# Reshaping a nanobody's interface with translation initiation factor IF-3

Target, IF-3 from Chitinophagaceae: MTAPQNPGGGFSRPPGNNPRPPFSGPRRDGFRGKLPPRKEPEHRINNLIRSPQVRLVGDNVEVGIYSIQEAIRLSQEQGLDLVEISPNVDPPVCKIIDYNKFLYDKKKKEKEKKRKNF

Starting nanobody: DVQLVESGGGSVQAGGSLRLSCAASGRNLNNYRMAWFRQAPGKEREFVVAIFWKNGRTSYADSVKGRFTISVDNAKDTVYLQMNSLKPEDTAVYYCAAREVIAGRGGDYDYWGLGTQVTVSS

Predicted starting complex, target first:
């Protein structure tokens, strides 16, 4: 099928081209009247963190309480993400880490727990 | 904007080595985090490794740590992935990806190559 994404066919493109945007099935259509919910990231990261202060932990920071602006600056300096690990304490606990690696590690540990429990 | 072209994929026996290259063009990459992701047929794309161009700081998926090494060559605007001790489970299409680290932007990668196939035979 050659049309503008279609549709109907299915296909086999590697997902690396453009990980998907909100849109579409073989169809006909995900329509605009349907609301796929916007998925927030599993964790608040970077500018999504709402607290004005955070507690930074980890071996790549001096552990302590930082303003959100300073914590973001430190994460940018390292080229990493500021990730809210424990949102339910005040101030929330955050780490400066690679969020994609963190998610990968978390998924792997969850799979290992399921395997052990079965 | 940023264009990424992977090369160096191929077939190799288990235990062997390959080096992937990702030639980047279009912008100064100093504030970019570069990464490799991989996807095997029927599976979700997964993180492999990343490097921040400015300071060389790396993050590795545990499944590849000690076997894979990412590096950058500033003169050639190229990212390398040295893959040693390859296993059949490393078989996948490997994608180079890039994102700019600015203003607390989220962790999504904006630029992707088309991928290069790596096949590891038992």
């Amino acid at each position: 099928m050659t049309a503008p994404q279609n549709p109907g066919g299915g296909f086999s493109r590697p997902p690396g081209n453009n990980p998907r945007p909100p849109f579409s099935g073989p169809r006909r259509d995900g329509f605009r009247g349907k609301l796929p919910p916007r998925k927030e990231p599993e964790h608040r990261i970077n500018n999504l963190i709402r607290s004005p202060q955070v507690r930074l932990v980890g071996d790549n920071v001096e552990v302590g309480i930082y303003s959100i602006q300073e914590a973001i600056r430190l994460s940018q300096e390292q080229g990493l993400d500021l990730v809210e690990i424990s949102p339910n304490v005040d101030p929330p606990v955050c780490k400066i880490i690679d969020y994609n690696k963190f998610l990968y590690d978390k998924k792997k540990k969850e799979k290992e727990k399921k395997r052990k429990n079965f | 904007d940023v264009q990424l072209v992977e090369s160096g994929g191929g077939s190799v026996q288990a235990g062997g080595s390959l080096r992937l290259s990702c030639a980047a063009s279009g912008r100064n990459l100093n504030n970019y985090r570069m990464a490799w992701f991989r996807q095997a047929p029927g599976k979700e794309r997964e993180f492999v490794v990343a490097i921040f161009w400015k300071n060389g700081r790396t993050s590795y998926a545990d499944s590849v740590k000690g076997r894979f090494t990412i590096s950058v060559d500033n003169a050639k605007d190229t990212v390398y992935l040295q893959m040693n001790s390859l296993k059949p489970e490393d078989t996948a299409v490997y994608y180079c990806a890039a994102r700019e680290v600015i203003a607390g932007r989220g962790g999504d990668y904006d630029y992707w190559g088309l991928g290069t196939q790596v096949t590891v035979s038992s």

Residues are numbered sequentially along each chain, without an antibody numbering scheme. Every structure and binding outcome here was predicted by a model, and none was measured in an experiment.

The site had two main parts. In one, the target's helical Q76–Q78 led through a loop, G79 and L80, to D81 on a strand; this part faced the nanobody's CDR loops. In the other, the target's D98 preceded a helix bearing N100, K101, Y104 and K107, which lay largely against the nanobody's framework. Binder R33 and R99 formed salt bridges with target D98 and D81, respectively.

Each mutant was built from, and compared with, the best design up to that point, called the parent. Substitutions always refer to the nanobody.

## CDR3 and its surroundings

With V101Q in CDR3, the nanobody was predicted to grip the target better. Valine had rested against target Q76 and G79. Glutamine kept that packing and added hydrogen bonds to Q76 and the backbone of L80. As the pose shifted, binder R33 also reached target L80 and D81, though some packing on target D98 and K101 was lost. The amide probably helped by satisfying polar groups that valine could only cover. This mutant became the parent.

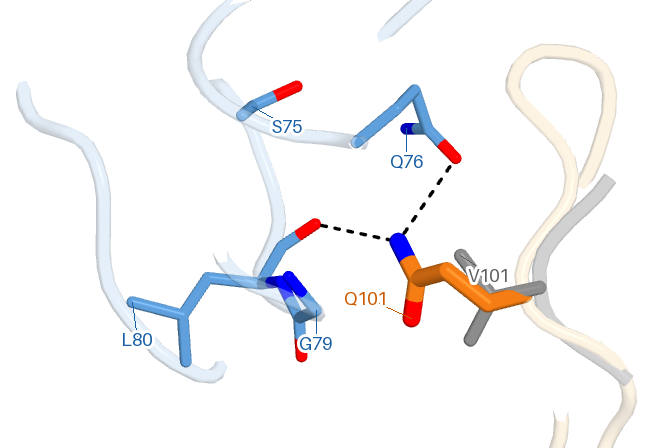
V101Q near target Q76, G79 and L80, with the old binder laid onto the new pose, the old side chain gray, the new one orange and target residues blue. Only one of the repeated predictions is pictured each time, with dashes for its possible hydrogen bonds; the description keeps to bonds found in a majority of the models.

G107H, also in CDR3, was assessed next, and the mutant outperformed the parent in the prediction. Glycine had offered only a backbone hydrogen bond to target N100. Histidine preserved it and laid its ring against target P41 and Y99, plausibly filling unused space. The nanobody settled differently, giving up CDR3 hydrogen bonds to target N46 and N47 while its framework gained contacts with target Y104 and D105. G107H was carried forward.

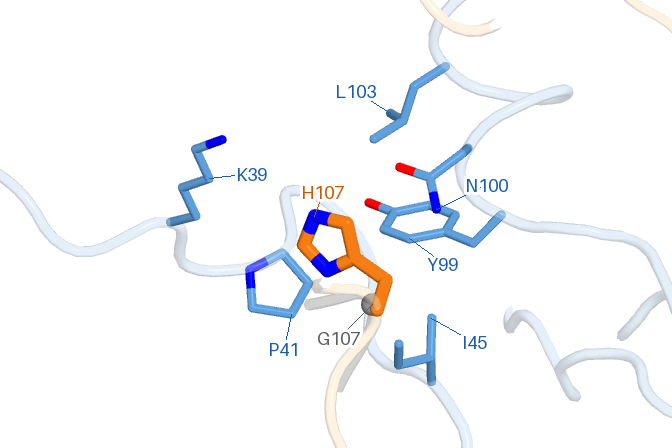
G107H with target P41, I45, Y99 and N100.

Predicted binding strength for L29M/E100D/D108E, spanning CDR1 and CDR3, seemed lower than for the parent. Binder positions 29 and 100 had no stable contact before or after, and position 108 only grazed target K39 with either side chain. The pose moved, trading binder R33's hydrogen bond to target L80 and Y60's to target K101 for others nearby. Local contacts did not explain the decline, and the parent was kept.

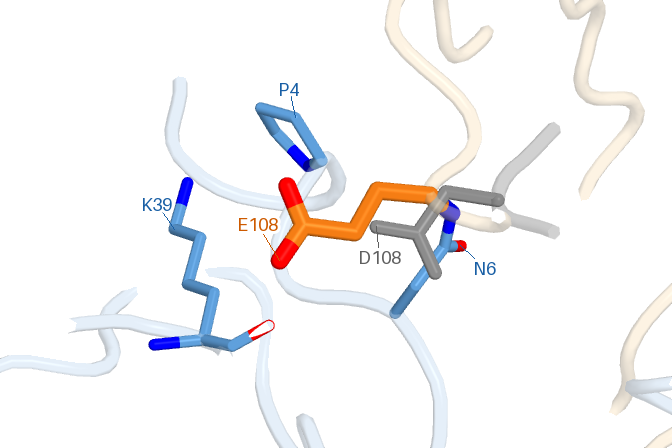
D108E with target P4, N6 and K39.

Computed affinity after D108E alone stood about level with that of the parent. Where aspartate had brushed target K39, the longer glutamate packed against target R27 and formed a salt bridge in a shifted pose. R27 lies in a glycine- and proline-rich stretch that is probably flexible, so pairing with it may be worth little. The substitution was not adopted here.

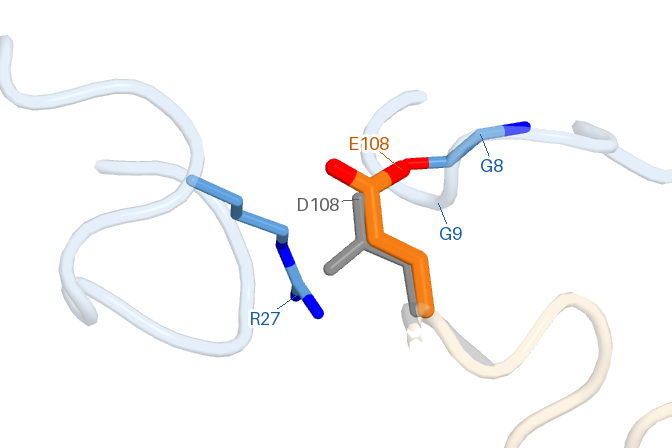
D108E near target G8, G9 and R27, with the old binder laid onto the new pose.

## Residues facing the target's D81 and D98

By the model's reckoning, R33W/R105N/Y109H was a far weaker binder than the parent. It could not be placed reliably, so its contacts were unknown. In the parent, R33 of CDR1 had formed salt bridges with target D81 and D98 and hydrogen bonds to the G79 and L80 backbone, whereas R105 and Y109 of CDR3 made only glancing contact. Tryptophan cannot supply arginine's charge, which made R33W the likeliest cause, though it was not tested alone. The parent stayed.

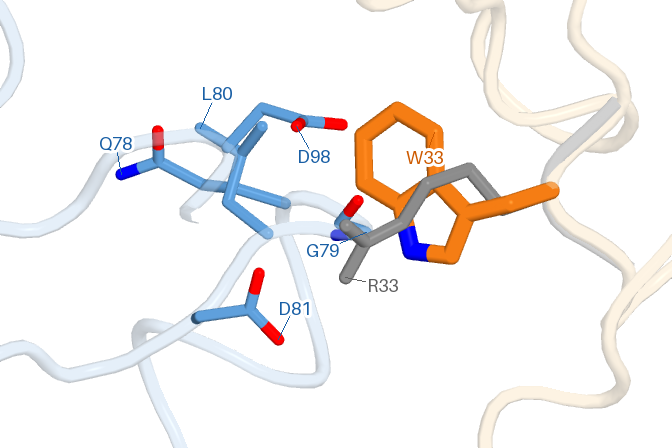
R33W near target G79, L80, D81 and D98, with the mutant laid onto the parent's pose.

Judged against the parent, R57S/R99N/H107F conferred greatly diminished binding in the model. In CDR2, serine exchanged arginine's packing on target Q78 and L80 for a hydrogen bond to the Q78 backbone. In CDR3, phenylalanine kept histidine's contacts and added target I45, but N99 lost the salt bridge to target D81 and found no other partner. Leaving that carboxylate without R99 may have been the main cost, although the three effects could not be separated. The mutant was dropped.

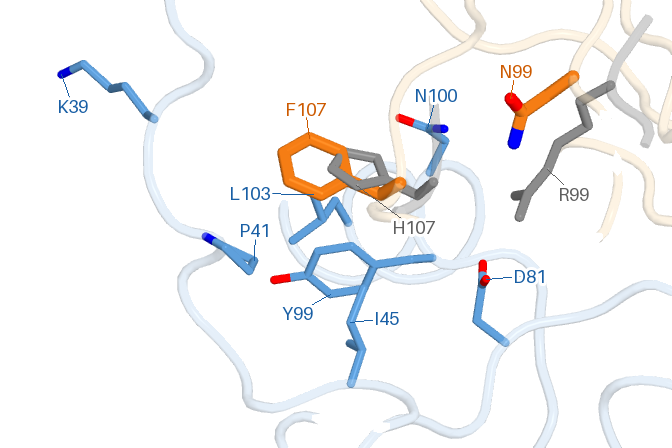
H107F and R99N with target P41, I45, D81, Y99 and N100.

With A50S/S59T/R99S, the nanobody was expected to hold the target far less well, and no trustworthy pose emerged. In CDR2, A50 had skimmed target D98 and S59 had packed against it. Those substitutions were chemically modest, whereas R99S removed the CDR3 charge paired with target D81. Suspicion again fell on position 99, without proof, and the parent was retained.

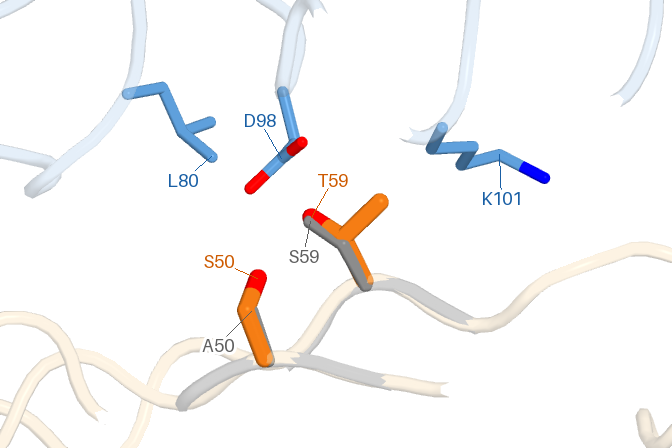
S59T and A50S near target L80, D98 and K101, with the mutant laid onto the parent's pose.

When the CDR3 reversion Q101V was assessed, it underperformed the parent by a wide predicted margin. Valine still packed on target Q76 and G79, but the hydrogen bonds to Q76 and the L80 backbone disappeared, as did binder R33's contacts with target L80 and D81. This mirrored V101Q and supported the idea that the position needed polar groups as well as bulk. Glutamine remained.

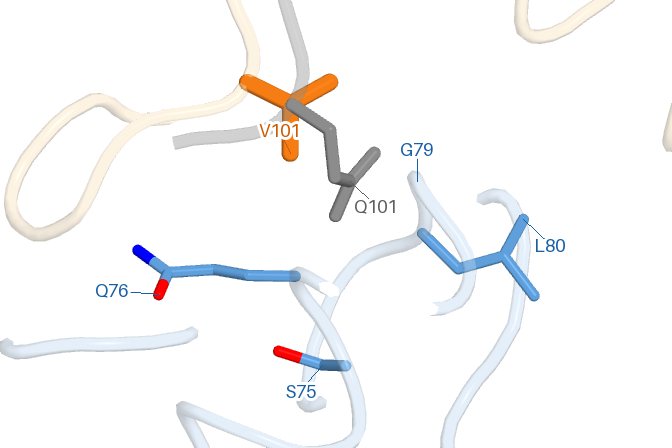
Q101V with target S75, Q76, G79 and L80.

## CDR2 and the target's Q78–L80 segment

Modelled binding strength for R57I/E100D/D108E seemed higher than for the parent. In CDR2, isoleucine packed on target Q78 and L80 as arginine had, while D100 and E108 in CDR3 made no lasting contact. In the adjusted pose, binder F47, S59 and Q101 gained packing on target Y104, K101 and L80, respectively, and binder R33 let go of target L80 and D81. A compact hydrophobic side chain may suit the leucine better than a long charged one, but R57I was never tested alone. All three substitutions entered the new parent.

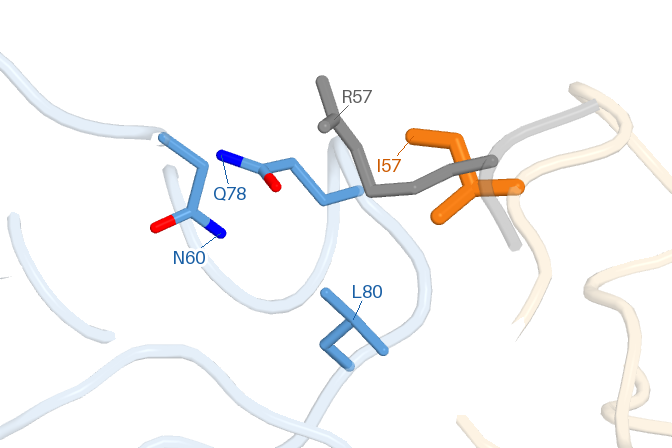
R57I with target N60, Q78 and L80.

Predicted affinity after F52M, in CDR2, stood below that of the parent. Phenylalanine had covered target Q78 and G79, whereas methionine reached only G79 in a shifted pose. Glycine leaves the backbone exposed, and a flat ring probably lay across that surface better than a flexible chain. F52 was kept.

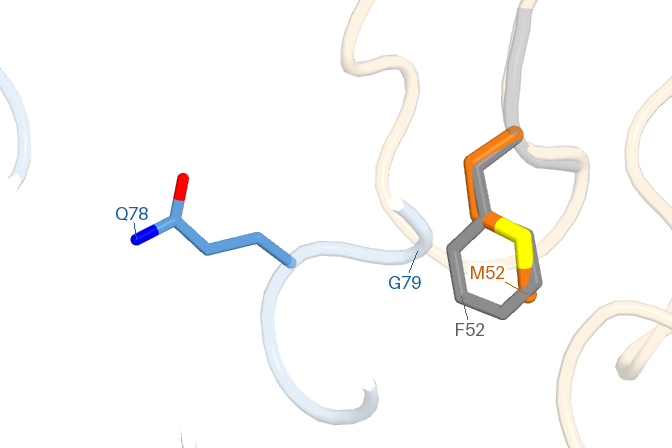
F52M near target Q78 and G79, with the old binder laid onto the new pose.

The model reckoned F52I/R99Y/G106L a much weaker binder than the parent and gave it no dependable placement. This mutant removed both the CDR2 ring over target Q78 and G79 and the CDR3 charge facing target D81. It also added bulk at G106, a CDR3 glycine that had lightly touched target I45. Any of these could have contributed, and none was carried forward.

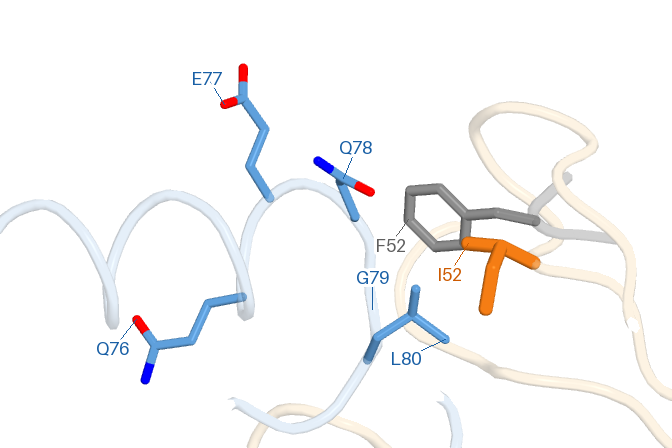
F52I with target residues Q76 through L80.

## Packing around the target's N100, L80 and Q76

Relative to the parent, Y109F in CDR3 conferred diminished predicted binding. Tyrosine had packed against target N100, but phenylalanine scarcely reached it, and the accompanying shift drew binder I57 off target L80. The hydroxyl may have helped seat the ring beside the polar asparagine, although no hydrogen bond from it was evident. Tyrosine stayed.

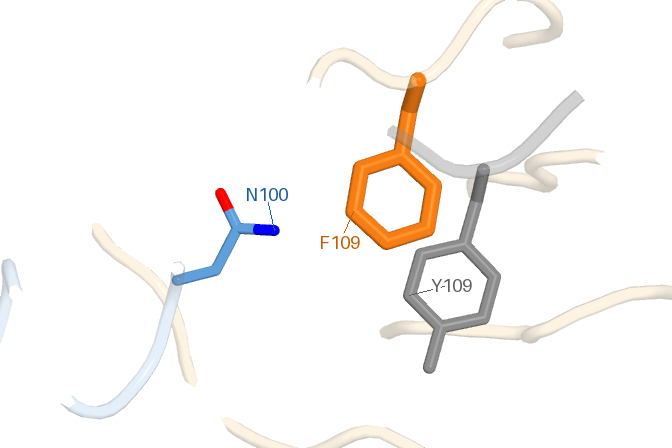
Y109F with target N100.

With I57F in CDR2, the computed grip on the target was worse. The ring kept contact with target Q78 but lost L80. Binder S59 gained a hydrogen bond to target D98, yet its packing on target K101 vanished, along with that of framework F47 on target D98 and N100. The larger side chain apparently disturbed the fit well beyond its own position, and it was rejected.

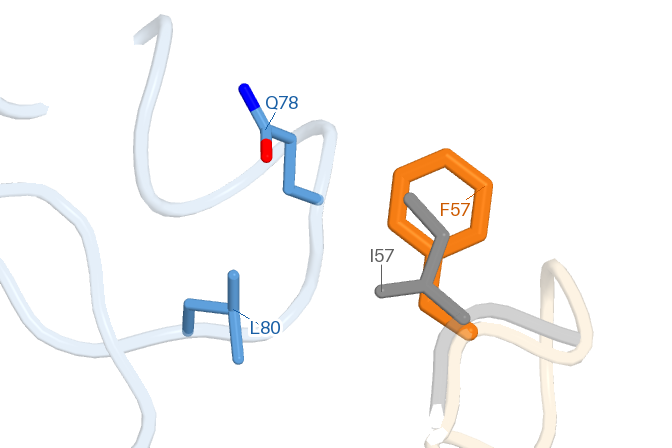
I57F with target Q78 and L80.

On assessment, R33Y/N55L/Y109R fell far short of the parent in predicted binding and yielded no credible pose. In the parent, R33 of CDR1 had paired with target D98 and bonded to the G79 backbone, N55 of CDR2 had hydrogen-bonded to the backbone of target E77 and Q78, and Y109 of CDR3 had packed on target N100. Tyrosine lacks the charge, leucine the amide and arginine the ring, so no single substitution could be blamed. The parent was unchanged.

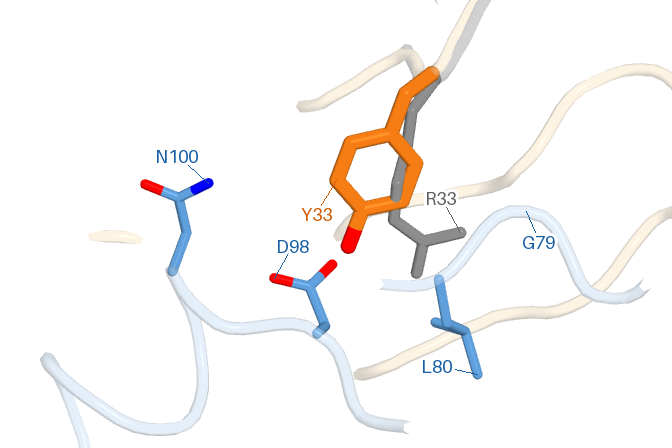
R33Y near target G79, L80, D98 and N100, with the mutant laid onto the parent's pose.

Expected binding strength for I102S, in CDR3, seemed lower than for the parent. Isoleucine had leaned on target Q76, while the smaller serine made no persistent contact. Neighbouring binder Q101 lost its packing on target L80 and a hydrogen bond it had been making to D81, and binder I57 also left L80. I102 therefore appeared to brace this part of the interface, and it was retained.

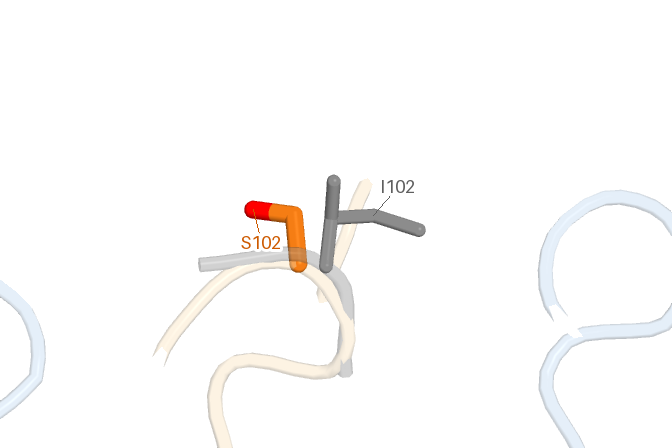
I102S, with the old binder laid onto the new pose and no target residue near enough to be drawn.

Modelled affinity after I57Y, in CDR2, stood below that of the parent. Tyrosine lost target L80 and only brushed Q78. As with phenylalanine, binder S59 gained a hydrogen bond to target D98 while binder F47 came away from target D98 and N100. Both results suggested that an aromatic ring fitted poorly here, and isoleucine stayed.

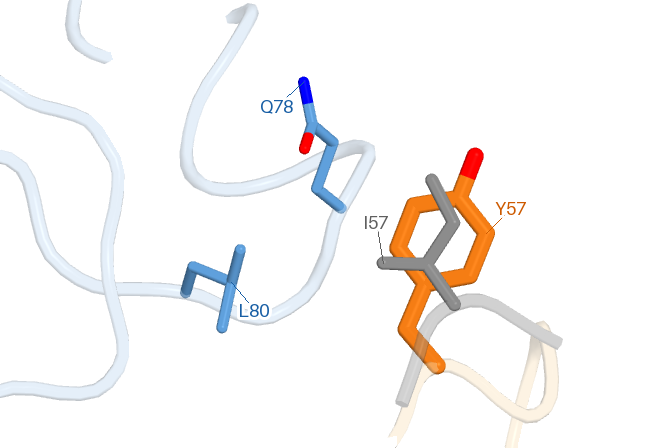
I57Y with target Q78 and L80.

## The whole interface

The best design carried R57I/E100D/V101Q/G107H/D108E. It was predicted to bind far better than the starting nanobody, with a confidently modelled interface.

Final nanobody: DVQLVESGGGSVQAGGSLRLSCAASGRNLNNYRMAWFRQAPGKEREFVVAIFWKNGITSYADSVKGRFTISVDNAKDTVYLQMNSLKPEDTAVYYCAARDQIAGRGHEYDYWGLGTQVTVSS

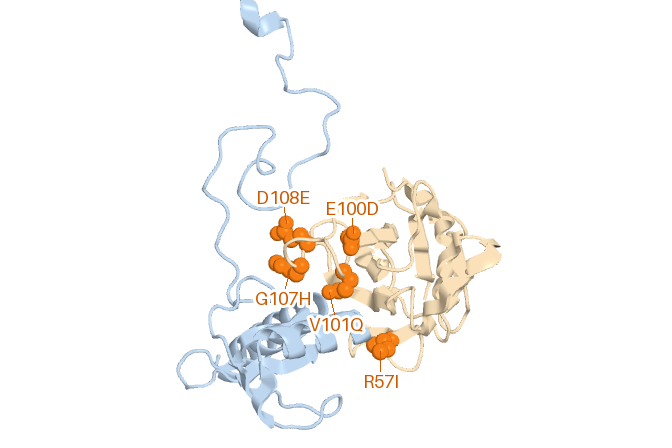
The final complex, with the target pale blue, the nanobody pale orange and the side chains that differ from the start as orange spheres.

Against the target's Q76–D81 stretch, the predictions favored close packing combined with hydrogen bonds to exposed backbone. The clearest case was binder position 101, where glutamine was preferred to valine in both directions. Around it, they favored an aromatic ring at 52, hydrophobic bulk at 102 and a compact aliphatic side chain at 57, while N55 supplied further bonds to the target backbone.

At the target's Y99 and N100, the predictions favored histidine over glycine at binder position 107 and tyrosine over phenylalanine at 109. Framework F47 packed along the same helix, and binder E44 and D62 paired with target K107 and K101, though these positions were never varied.

The target's D98 and D81 appeared to call for positive partners at binder positions 33 and 99. Every mutant lacking either arginine was predicted to bind far worse, although each carried other substitutions too. The predictions thus argued for keeping those charges, avoiding aromatic rings at 57 and not trimming the side chains at 52 or 102. They gave little reason to pursue a salt bridge to the target's probably flexible N-terminal region.